# Antibody edits at the surface of a C-type lectin domain

## The starting interface

The starting design was an antibody Fv modelled against a C-type lectin domain-containing protein.

Target: MRANHLDNAFLMSVWKCCPEGWRPFQESCYYFSDDQMPWNESQQKCSGMGSQLVVINTEAEQEIQMKYRQNGINLYIGLQAQEAGQWRWADQTPYNVTAAFWRPGEPSDDPNELCVVIHHKTENLQNWNDVPCTTRSSRICETAAETL

Starting design: VH: QVQLVQSGAEVKKPGASVKVSCKASGYNFAYSILHWVRQAPGQGLEWMGTIYVYSVRTNYAQKFQGRVSMTRDTSTSTVYMELSSLRYEDTAVYYCARFSRYGYTGGVPQFGSGLDYWGQGTLVTVSS VL: QSVLTQPASVSGSPGQSITISCTGTSSDVGRYDSVSWYQQHPGKAPKLMIYEDDFRYSGVSSRFSGSKSGNTASLTISGLQAEDEADYYCFSFIGNNHAVFGGGTKLTVL

Modelled complex:
Amino acid sequence: MRANHLDNAFLMSVWKCCPEGWRPFQESCYYFSDDQMPWNESQQKCSGMGSQLVVINTEAEQEIQMKYRQNGINLYIGLQAQEAGQWRWADQTPYNVTAAFWRPGEPSDDPNELCVVIHHKTENLQNWNDVPCTTRSSRICETAAETL
Amino acid sequence: QVQLVQSGAEVKKPGASVKVSCKASGYNFAYSILHWVRQAPGQGLEWMGTIYVYSVRTNYAQKFQGRVSMTRDTSTSTVYMELSSLRYEDTAVYYCARFSRYGYTGGVPQFGSGLDYWGQGTLVTVSS
Amino acid sequence: QSVLTQPASVSGSPGQSITISCTGTSSDVGRYDSVSWYQQHPGKAPKLMIYEDDFRYSGVSSRFSGSKSGNTASLTISGLQAEDEADYYCFSFIGNNHAVFGGGTKLTVL
């Protein structure tokens, strides 16, 4: 486990830790997988690591994937729908369309495309693309950083 | 084979409306996305708007807001573009085009690629 | 308002290479999505040549290639042939689910 120094609003430094191979940001640790699988299996893999598919609430969080992602691979995030257009985060955080980072023209409203990847090609923050949940893709897992 | 077949040429007077049809075949029309694009004589291509066939969601270029309406009929696999309050400068060839949502490179799926199939175009002439 | 600027015309001789540019304004930075390129012969509907900046559409000759750097996308045609004489358009989504074509470039071969 590697410790990182995080300065914040508390008048003193606090050490936060992430497991080896995880990338720290603010209060969270992020894991970018090498293996590819459908969305449900991706969520199960994150859960088995004490984590969940990433929930992206801010531009700063969205920027993390640009910094650490491997070129040429799509990455599942924790956004899913039960019906076209009814997006929900895996952790029950409310979906906010104004805080979303869809590629222009997405989502497609295709009723078979109910899961979301970060698109491998797009060079800017608006890179979410809806896909069939059976699509094989890598994933981003997120967990809370542990205080030492 | 994917085909987009449009309705025939029309002559209209200023102030009238025109409704152009685009019948799709050879693919899953119900889940598709179509765009309308026009081209005035001797001019370039001009994007008019997009219709998401499944949801009927539309996005229109600001220039056409209030004058354009895009609809569809899934039972006939047809989209429609209606342009009202016609002016002389609306004389153009009107195209429908399918937005391809899939491509392929080295085993990595490509999503949201481009306008891969186009209708033959419909000439609309606005004259007195 | 967002504009994709292309040169009005370019020319080249058979066998040469030419490049057609498509430049967005600085206001397109951060709103930009990928660029596609279309070829249009007189009296015909446009044909998709390049999508997602640099991927050739199915059946398009390897003489056609695309690239993008910053706010400028480029279409390069190598080994020019007479049938390449056409109008060429770039296209991109520019935010708020709006899209735009470039003004078009007339390519003349000799």

With each chain numbered sequentially, the interface centred on the target's Arg103–Glu113 loop. The heavy chain met its acidic residues with arginines, while light-chain carboxylates paired with target Arg103 and Lys121. All structures and outcomes here were computed, not measured. Each trial was compared with the parent sequence, the best design up to that point.

## The central loop and its flanks

Trial 1, heavy-chain Y52N, replaced a tyrosine that hydrogen-bonded to the target's Gly105 backbone and rested against Ser108. The variant was predicted to bind far more weakly. It had no reliable pose, but asparagine was probably too short to preserve both contacts.

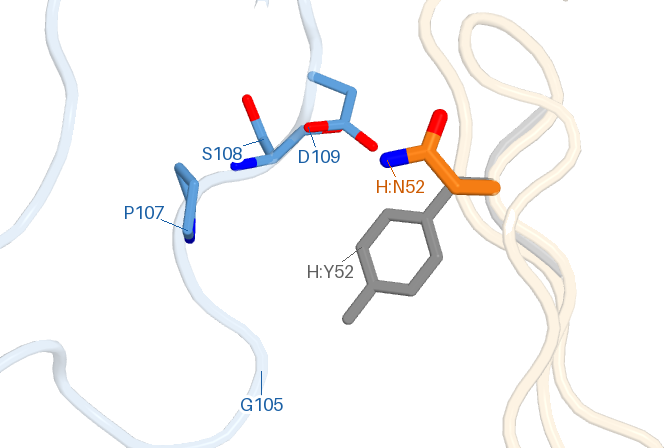
Heavy-chain Y52N is overlaid on the earlier pose near target Gly105 and Ser108, with the old side chain gray, the new one orange and target residues blue. Dashes in these pictures mark polar contacts in a single prediction; the text counts only contacts that most of the models share.

Trial 2 made heavy-chain Y31F + R101Y. Tyr31 had lain against target Asp110 and Pro111, while Arg101 formed salt bridges with target Glu106, Glu113 and Asp130. Predicted binding was much weaker, and the antibody could not be placed reliably. Removing the positive charge from an acidic cluster was the likeliest cause, although neither edit was isolated.

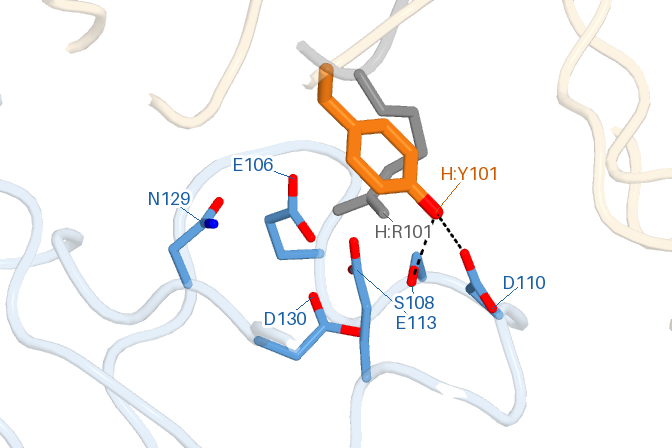
Heavy-chain R101Y is shown with target Glu106, Glu113 and Asp130.

Trial 3, heavy-chain P109N + light-chain F55L, changed a proline that grazed target Asn74 and His120 and a phenylalanine that leaned on target Lys121. The pair was predicted to bind more tightly and became the parent sequence. Asn109 only brushed target Asn74, Thr135 and Arg136, Leu55 had no lasting contact, and heavy-chain Val108 left target His120. These contacts did not explain the gain.

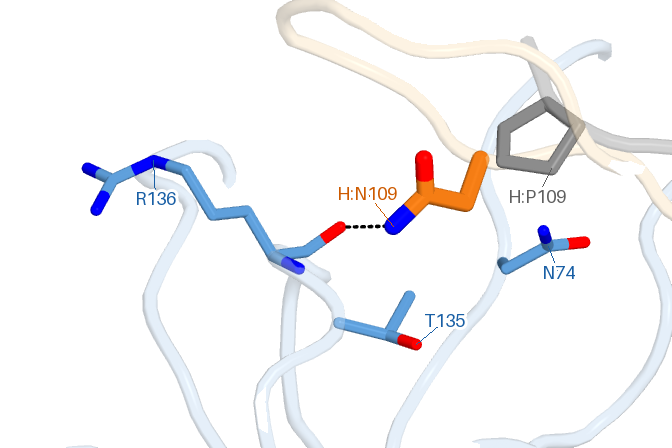
Heavy-chain P109N is shown with target Asn74, Thr135 and Arg136.

Trial 4 made heavy-chain R57K + G107N. Arg57 had bonded to the target's Pro107 backbone and paired with Asp109, whereas Gly107 skimmed target Gln36 and Arg136. This variant was predicted to bind far more weakly. Lys57 merely grazed Pro107, and Asn107 found no partner. Keeping the charge had not kept the salt bridge, suggesting that arginine's reach and branched head mattered, though losing glycine's flexibility may have contributed.

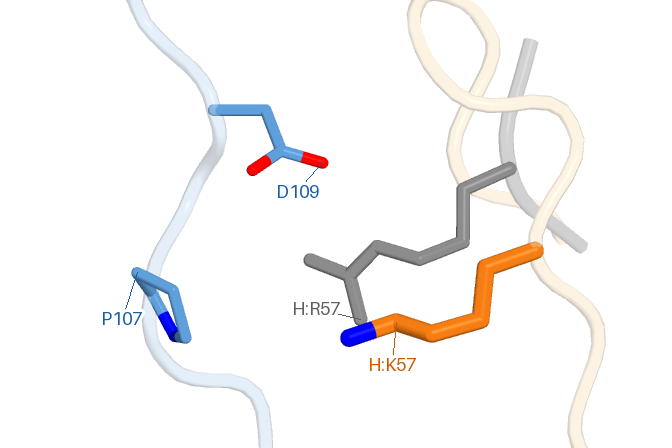
Heavy-chain R57K is shown with target Pro107 and Asp109.

In trial 5, heavy-chain Q110R + light-chain F93A replaced a glutamine lightly touching target His120 and a ring covering target Pro104 and Gly105. Modelled binding weakened. Arg110 made no stable contact and Ala93 scarcely reached Pro104, so lost aromatic packing was a plausible contributor.

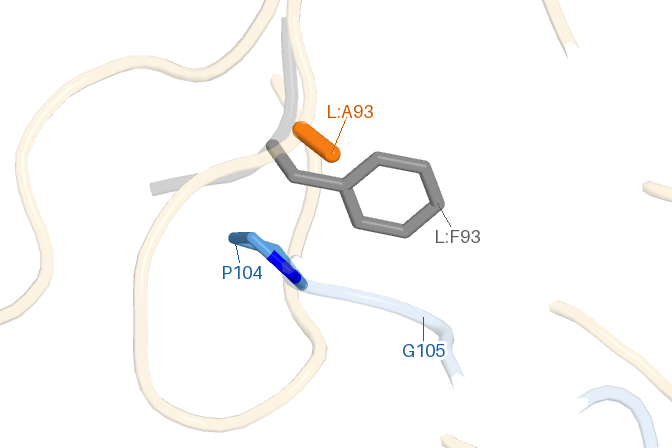
Light-chain F93A is shown with target Pro104 and Gly105.

## CDR-H3 and the CDR1 loops

Trial 6, heavy-chain G107S, altered only the glycine near target Gln36 and Arg136. Predicted binding was essentially unchanged, and the edit was not kept. Ser107 did not engage the target, suggesting that those glancing contacts mattered little.

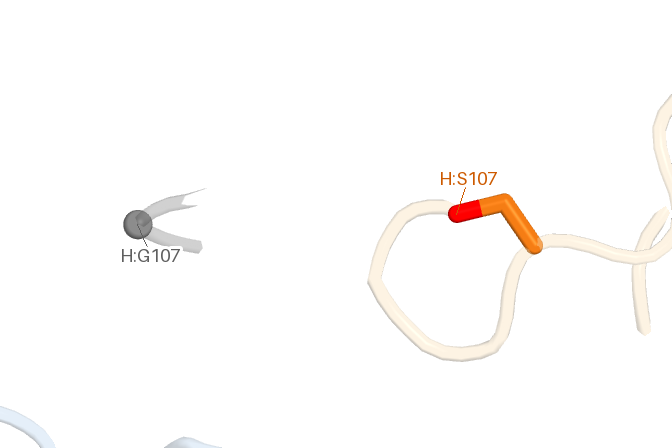
Heavy-chain G107S is shown with the old binder overlaid on the new pose.

Trial 7 combined heavy-chain N109S + light-chain R31E. Asn109 had brushed target Asn74, Thr135 and Arg136, and Arg31 had grazed target Pro104 and Asn124. The combination was predicted to bind more weakly. Ser109 lost touch with Arg136 and Glu31 with Pro104, but such faint contacts offered no clear explanation.

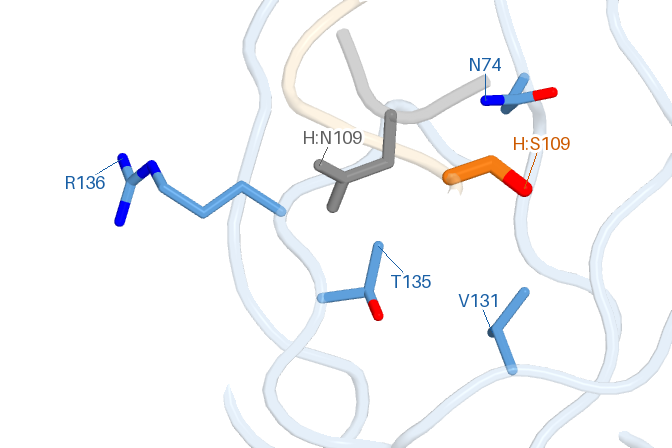
Heavy-chain N109S is shown with target Asn74, Thr135 and Arg136.

Trial 8, light-chain G30T, changed a residue whose backbone hydrogen-bonded to target Asn124. Expected binding stayed about the same, and the parent sequence was retained. Thr30 kept the bond, presumably because it did not depend on a side chain.

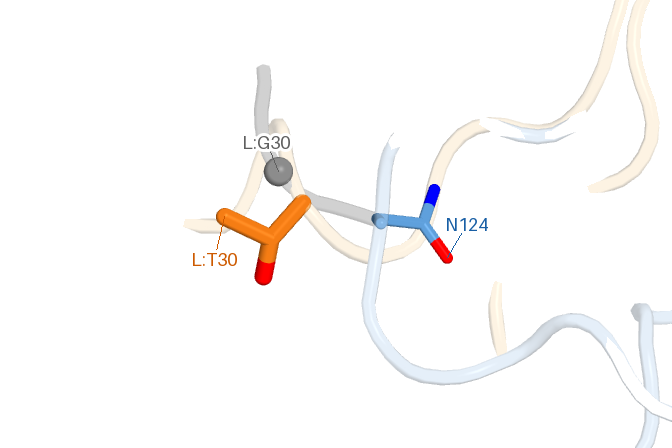
Light-chain G30T is shown with target Asn124.

Trial 9, heavy-chain I33L, exchanged the isoleucine against target Ser108 for its isomer. The result was predicted to bind far more weakly. Leu33 hardly reached Ser108, suggesting that the position of the side-chain branch mattered more than hydrophobicity alone.

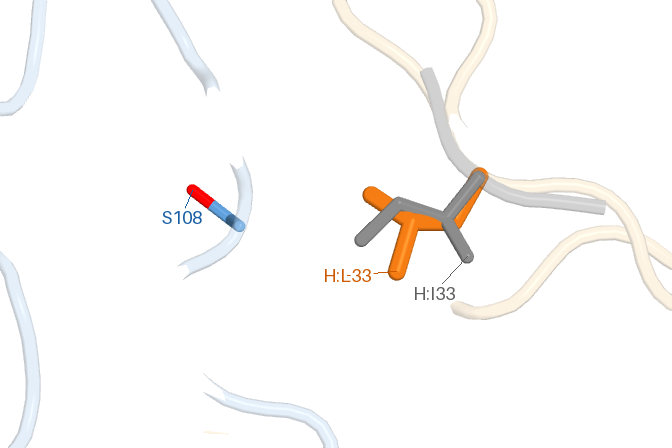
Heavy-chain I33L is shown with target Ser108.

Trial 10 made heavy-chain F111D. Phe111 had packed against target His119 and Val131, with a backbone hydrogen bond to His119. Predicted binding barely moved, and the edit was dropped. Asp111 had no persistent contact. A new backbone bond between light-chain Glu52 and target Lys121 may have compensated, but it also appeared in the unsuccessful trials 4 and 7.

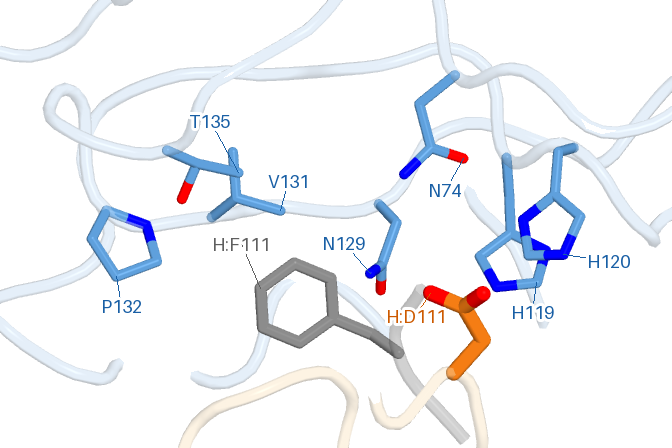
Heavy-chain F111D is shown with target His119 and Val131.

## Around target Arg103 and Lys121

Trial 11, heavy-chain S113R + light-chain F93Y, replaced a serine just touching target Arg103 and the phenylalanine over target Pro104 and Gly105. The variant was predicted to bind far more tightly and became the parent sequence. Arg113 formed a salt bridge with target Glu106, bonded to the Pro104 backbone and lay against Arg103 despite their like charges. Tyr93 preserved the ring's packing. The arginine's contacts offered the likelier explanation, but the edits were not separated.

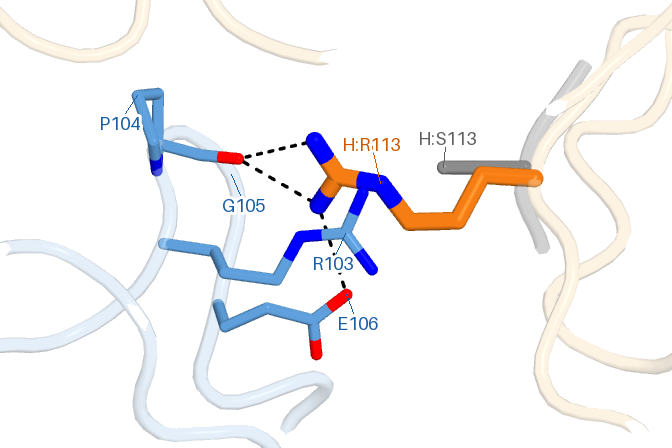
Heavy-chain S113R is shown with target Arg103, Pro104 and Glu106.

Trial 12, light-chain L55Y, changed a leucine with no lasting target contact. It was predicted to bind more tightly and was carried forward. Tyr55 hydrogen-bonded to target His120 and packed against both His120 and Lys121, while light-chain Asp33 gained a bond to target Thr122. The starting phenylalanine had been dispensable in trial 3, so the benefit probably involved the hydroxyl as well as the ring.

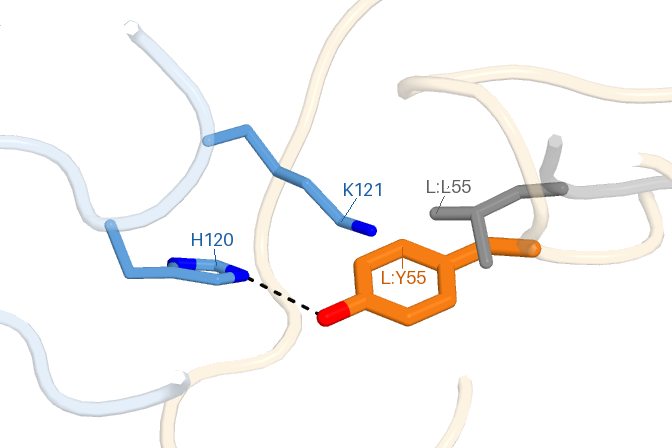
Light-chain L55Y is shown with target His120 and Lys121.

Trial 13 made heavy-chain R57T + light-chain D33I. Arg57 had held target Pro107 and Asp109, while Asp33 paired with target Arg103 and contacted Pro104 and Thr122. Computed binding was far weaker, with no dependable pose. Neither neutral replacement could form a salt bridge, which probably loosened both sides of the central loop.

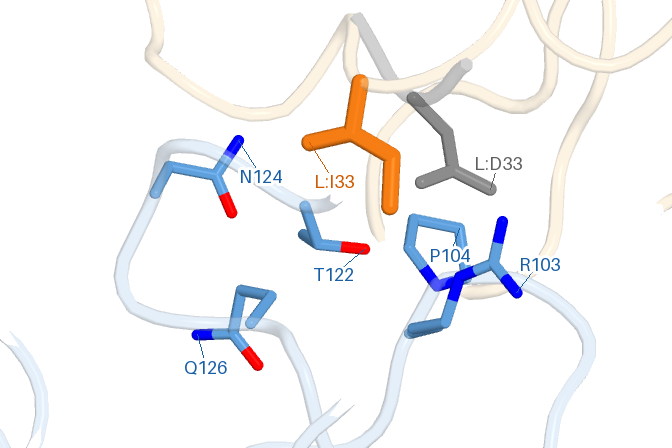
Light-chain D33I is shown with target Arg103, Pro104 and Thr122.

## The CDR2 loops and CDR-H3

Trial 14, heavy-chain Y52Q + R101Y, changed the tyrosine on target Gly105 and Ser108 and the arginine in the target's acidic cluster. The pair was predicted to bind much more weakly. Gln52 bonded to the target's Pro107 backbone, and Tyr101 bonded to target Glu106 and packed against Ser108. These neutral contacts apparently could not replace the original ring and salt bridges.

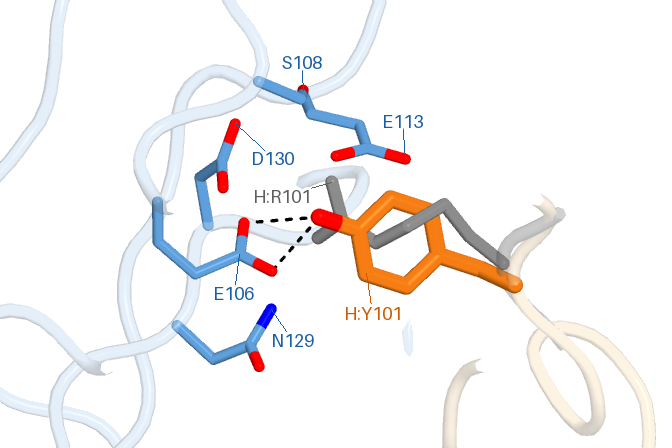
Heavy-chain R101Y is shown with target Glu106, Ser108, Glu113 and Asp130.

Trial 15 combined heavy-chain F111I + light-chain D53V. Phe111 now sat among target Asn74, Val117, His119, Asn129 and Val131, while Asp53 grazed target Lys121. Predicted binding fell sharply. Neither new residue engaged the target, and light-chain Asp33 lost its hold on target Arg103 and Pro104. Because F111D had been tolerated earlier, the cause may have been this indirect disruption, D53V, or a larger role for Phe111 in the newer parent sequence.

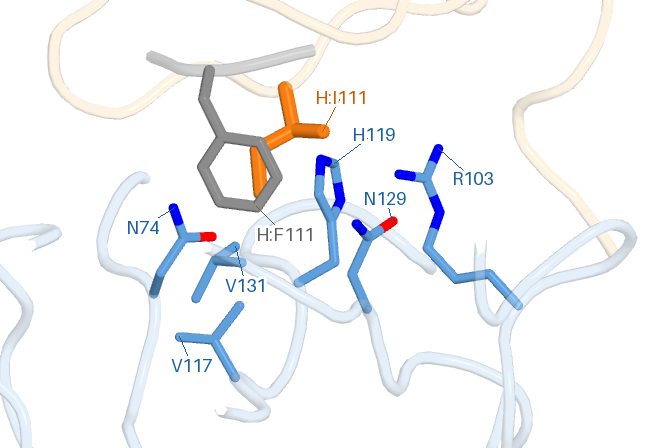
Heavy-chain F111I is shown with target Val117, His119 and Val131.

Trial 16, heavy-chain Y52L + Y54N, replaced the tyrosine on target Gly105 and Ser108 and its neighbour on target Pro111. The variant was predicted to bind far more weakly. Leu52 packed against target Asp109 instead, and Asn54 only brushed it. Losing both rings and the Gly105 hydrogen bond probably spoiled the fit along the loop.

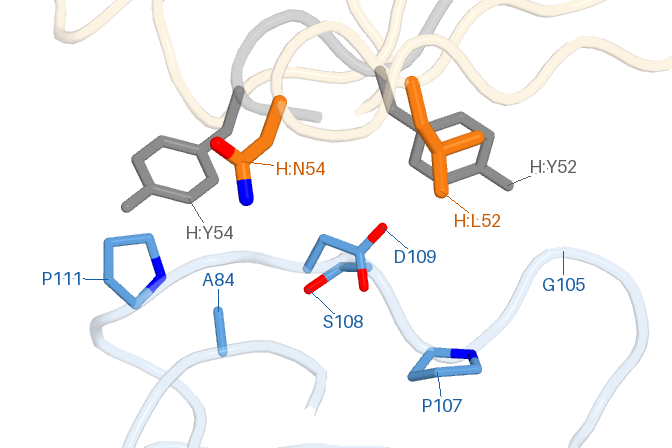
Heavy-chain Y52L + Y54N is shown with target Gly105, Ser108, Asp109 and Pro111.

Trial 17, heavy-chain V56G, removed a side chain with no stable target contact. Modelled binding was similar, and the parent sequence stood. Gly56 likewise had no partner, and new contacts from heavy-chain Tyr104 to target Glu113, Val131 and Pro132 brought no evident benefit.

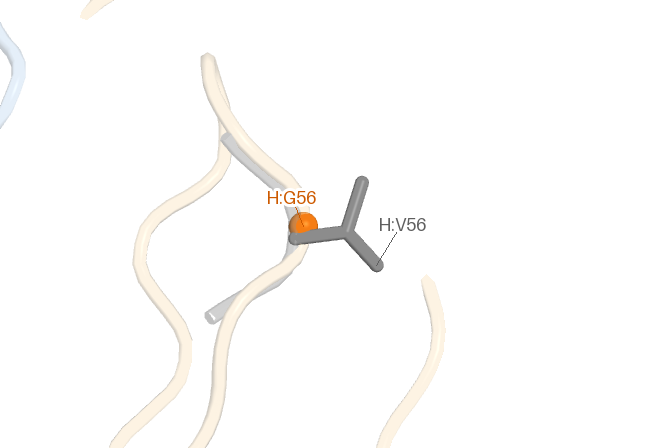
Heavy-chain V56G is shown with no target residue close enough to draw.

## The whole interface

The best design came from trial 12 and was predicted to bind far more tightly than the start, with a confidently modelled interface. Its net edits were heavy-chain P109N + S113R and light-chain F55Y + F93Y.

Final design: VH: QVQLVQSGAEVKKPGASVKVSCKASGYNFAYSILHWVRQAPGQGLEWMGTIYVYSVRTNYAQKFQGRVSMTRDTSTSTVYMELSSLRYEDTAVYYCARFSRYGYTGGVNQFGRGLDYWGQGTLVTVSS VL: QSVLTQPASVSGSPGQSITISCTGTSSDVGRYDSVSWYQQHPGKAPKLMIYEDDYRYSGVSSRFSGSKSGNTASLTISGLQAEDEADYYCFSYIGNNHAVFGGGTKLTVL

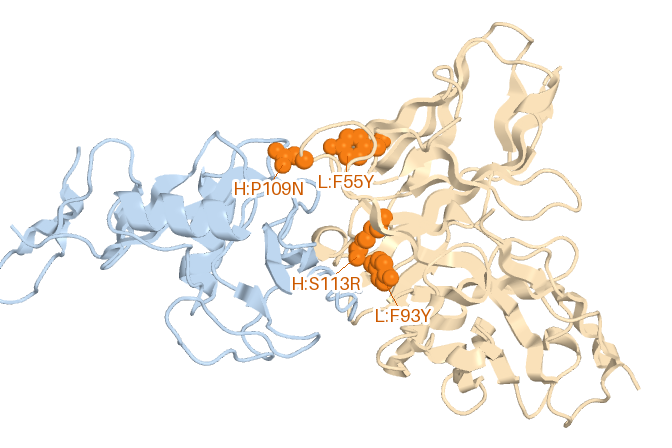
The final complex is shown with the target pale blue, the binder pale orange and side chains that differ from the start as orange spheres.

The predictions favored complementary charges: heavy-chain Arg101 in the target's Glu106, Glu113 and Asp130 cluster, heavy-chain Arg57 at target Asp109, and heavy-chain Arg113 at target Glu106. Light-chain Asp33, Glu52 and Asp54 met the target's basic Arg103 and Lys121. This evidence came from paired edits or contacts alone.

Single edits supported heavy-chain Ile33 and Tyr52 against target Ser108, and light-chain Tyr55 against target His120 and Lys121. An aromatic ring at light-chain position 93 also appeared preferable. Heavy-chain positions 56 and 107 and light-chain position 30 tolerated their single edits, while evidence at heavy-chain position 111 was mixed. The predictions argued against neutralizing the central salt bridges, shrinking the rings along the central loop, or assuming that a similar side chain would fit there equally well.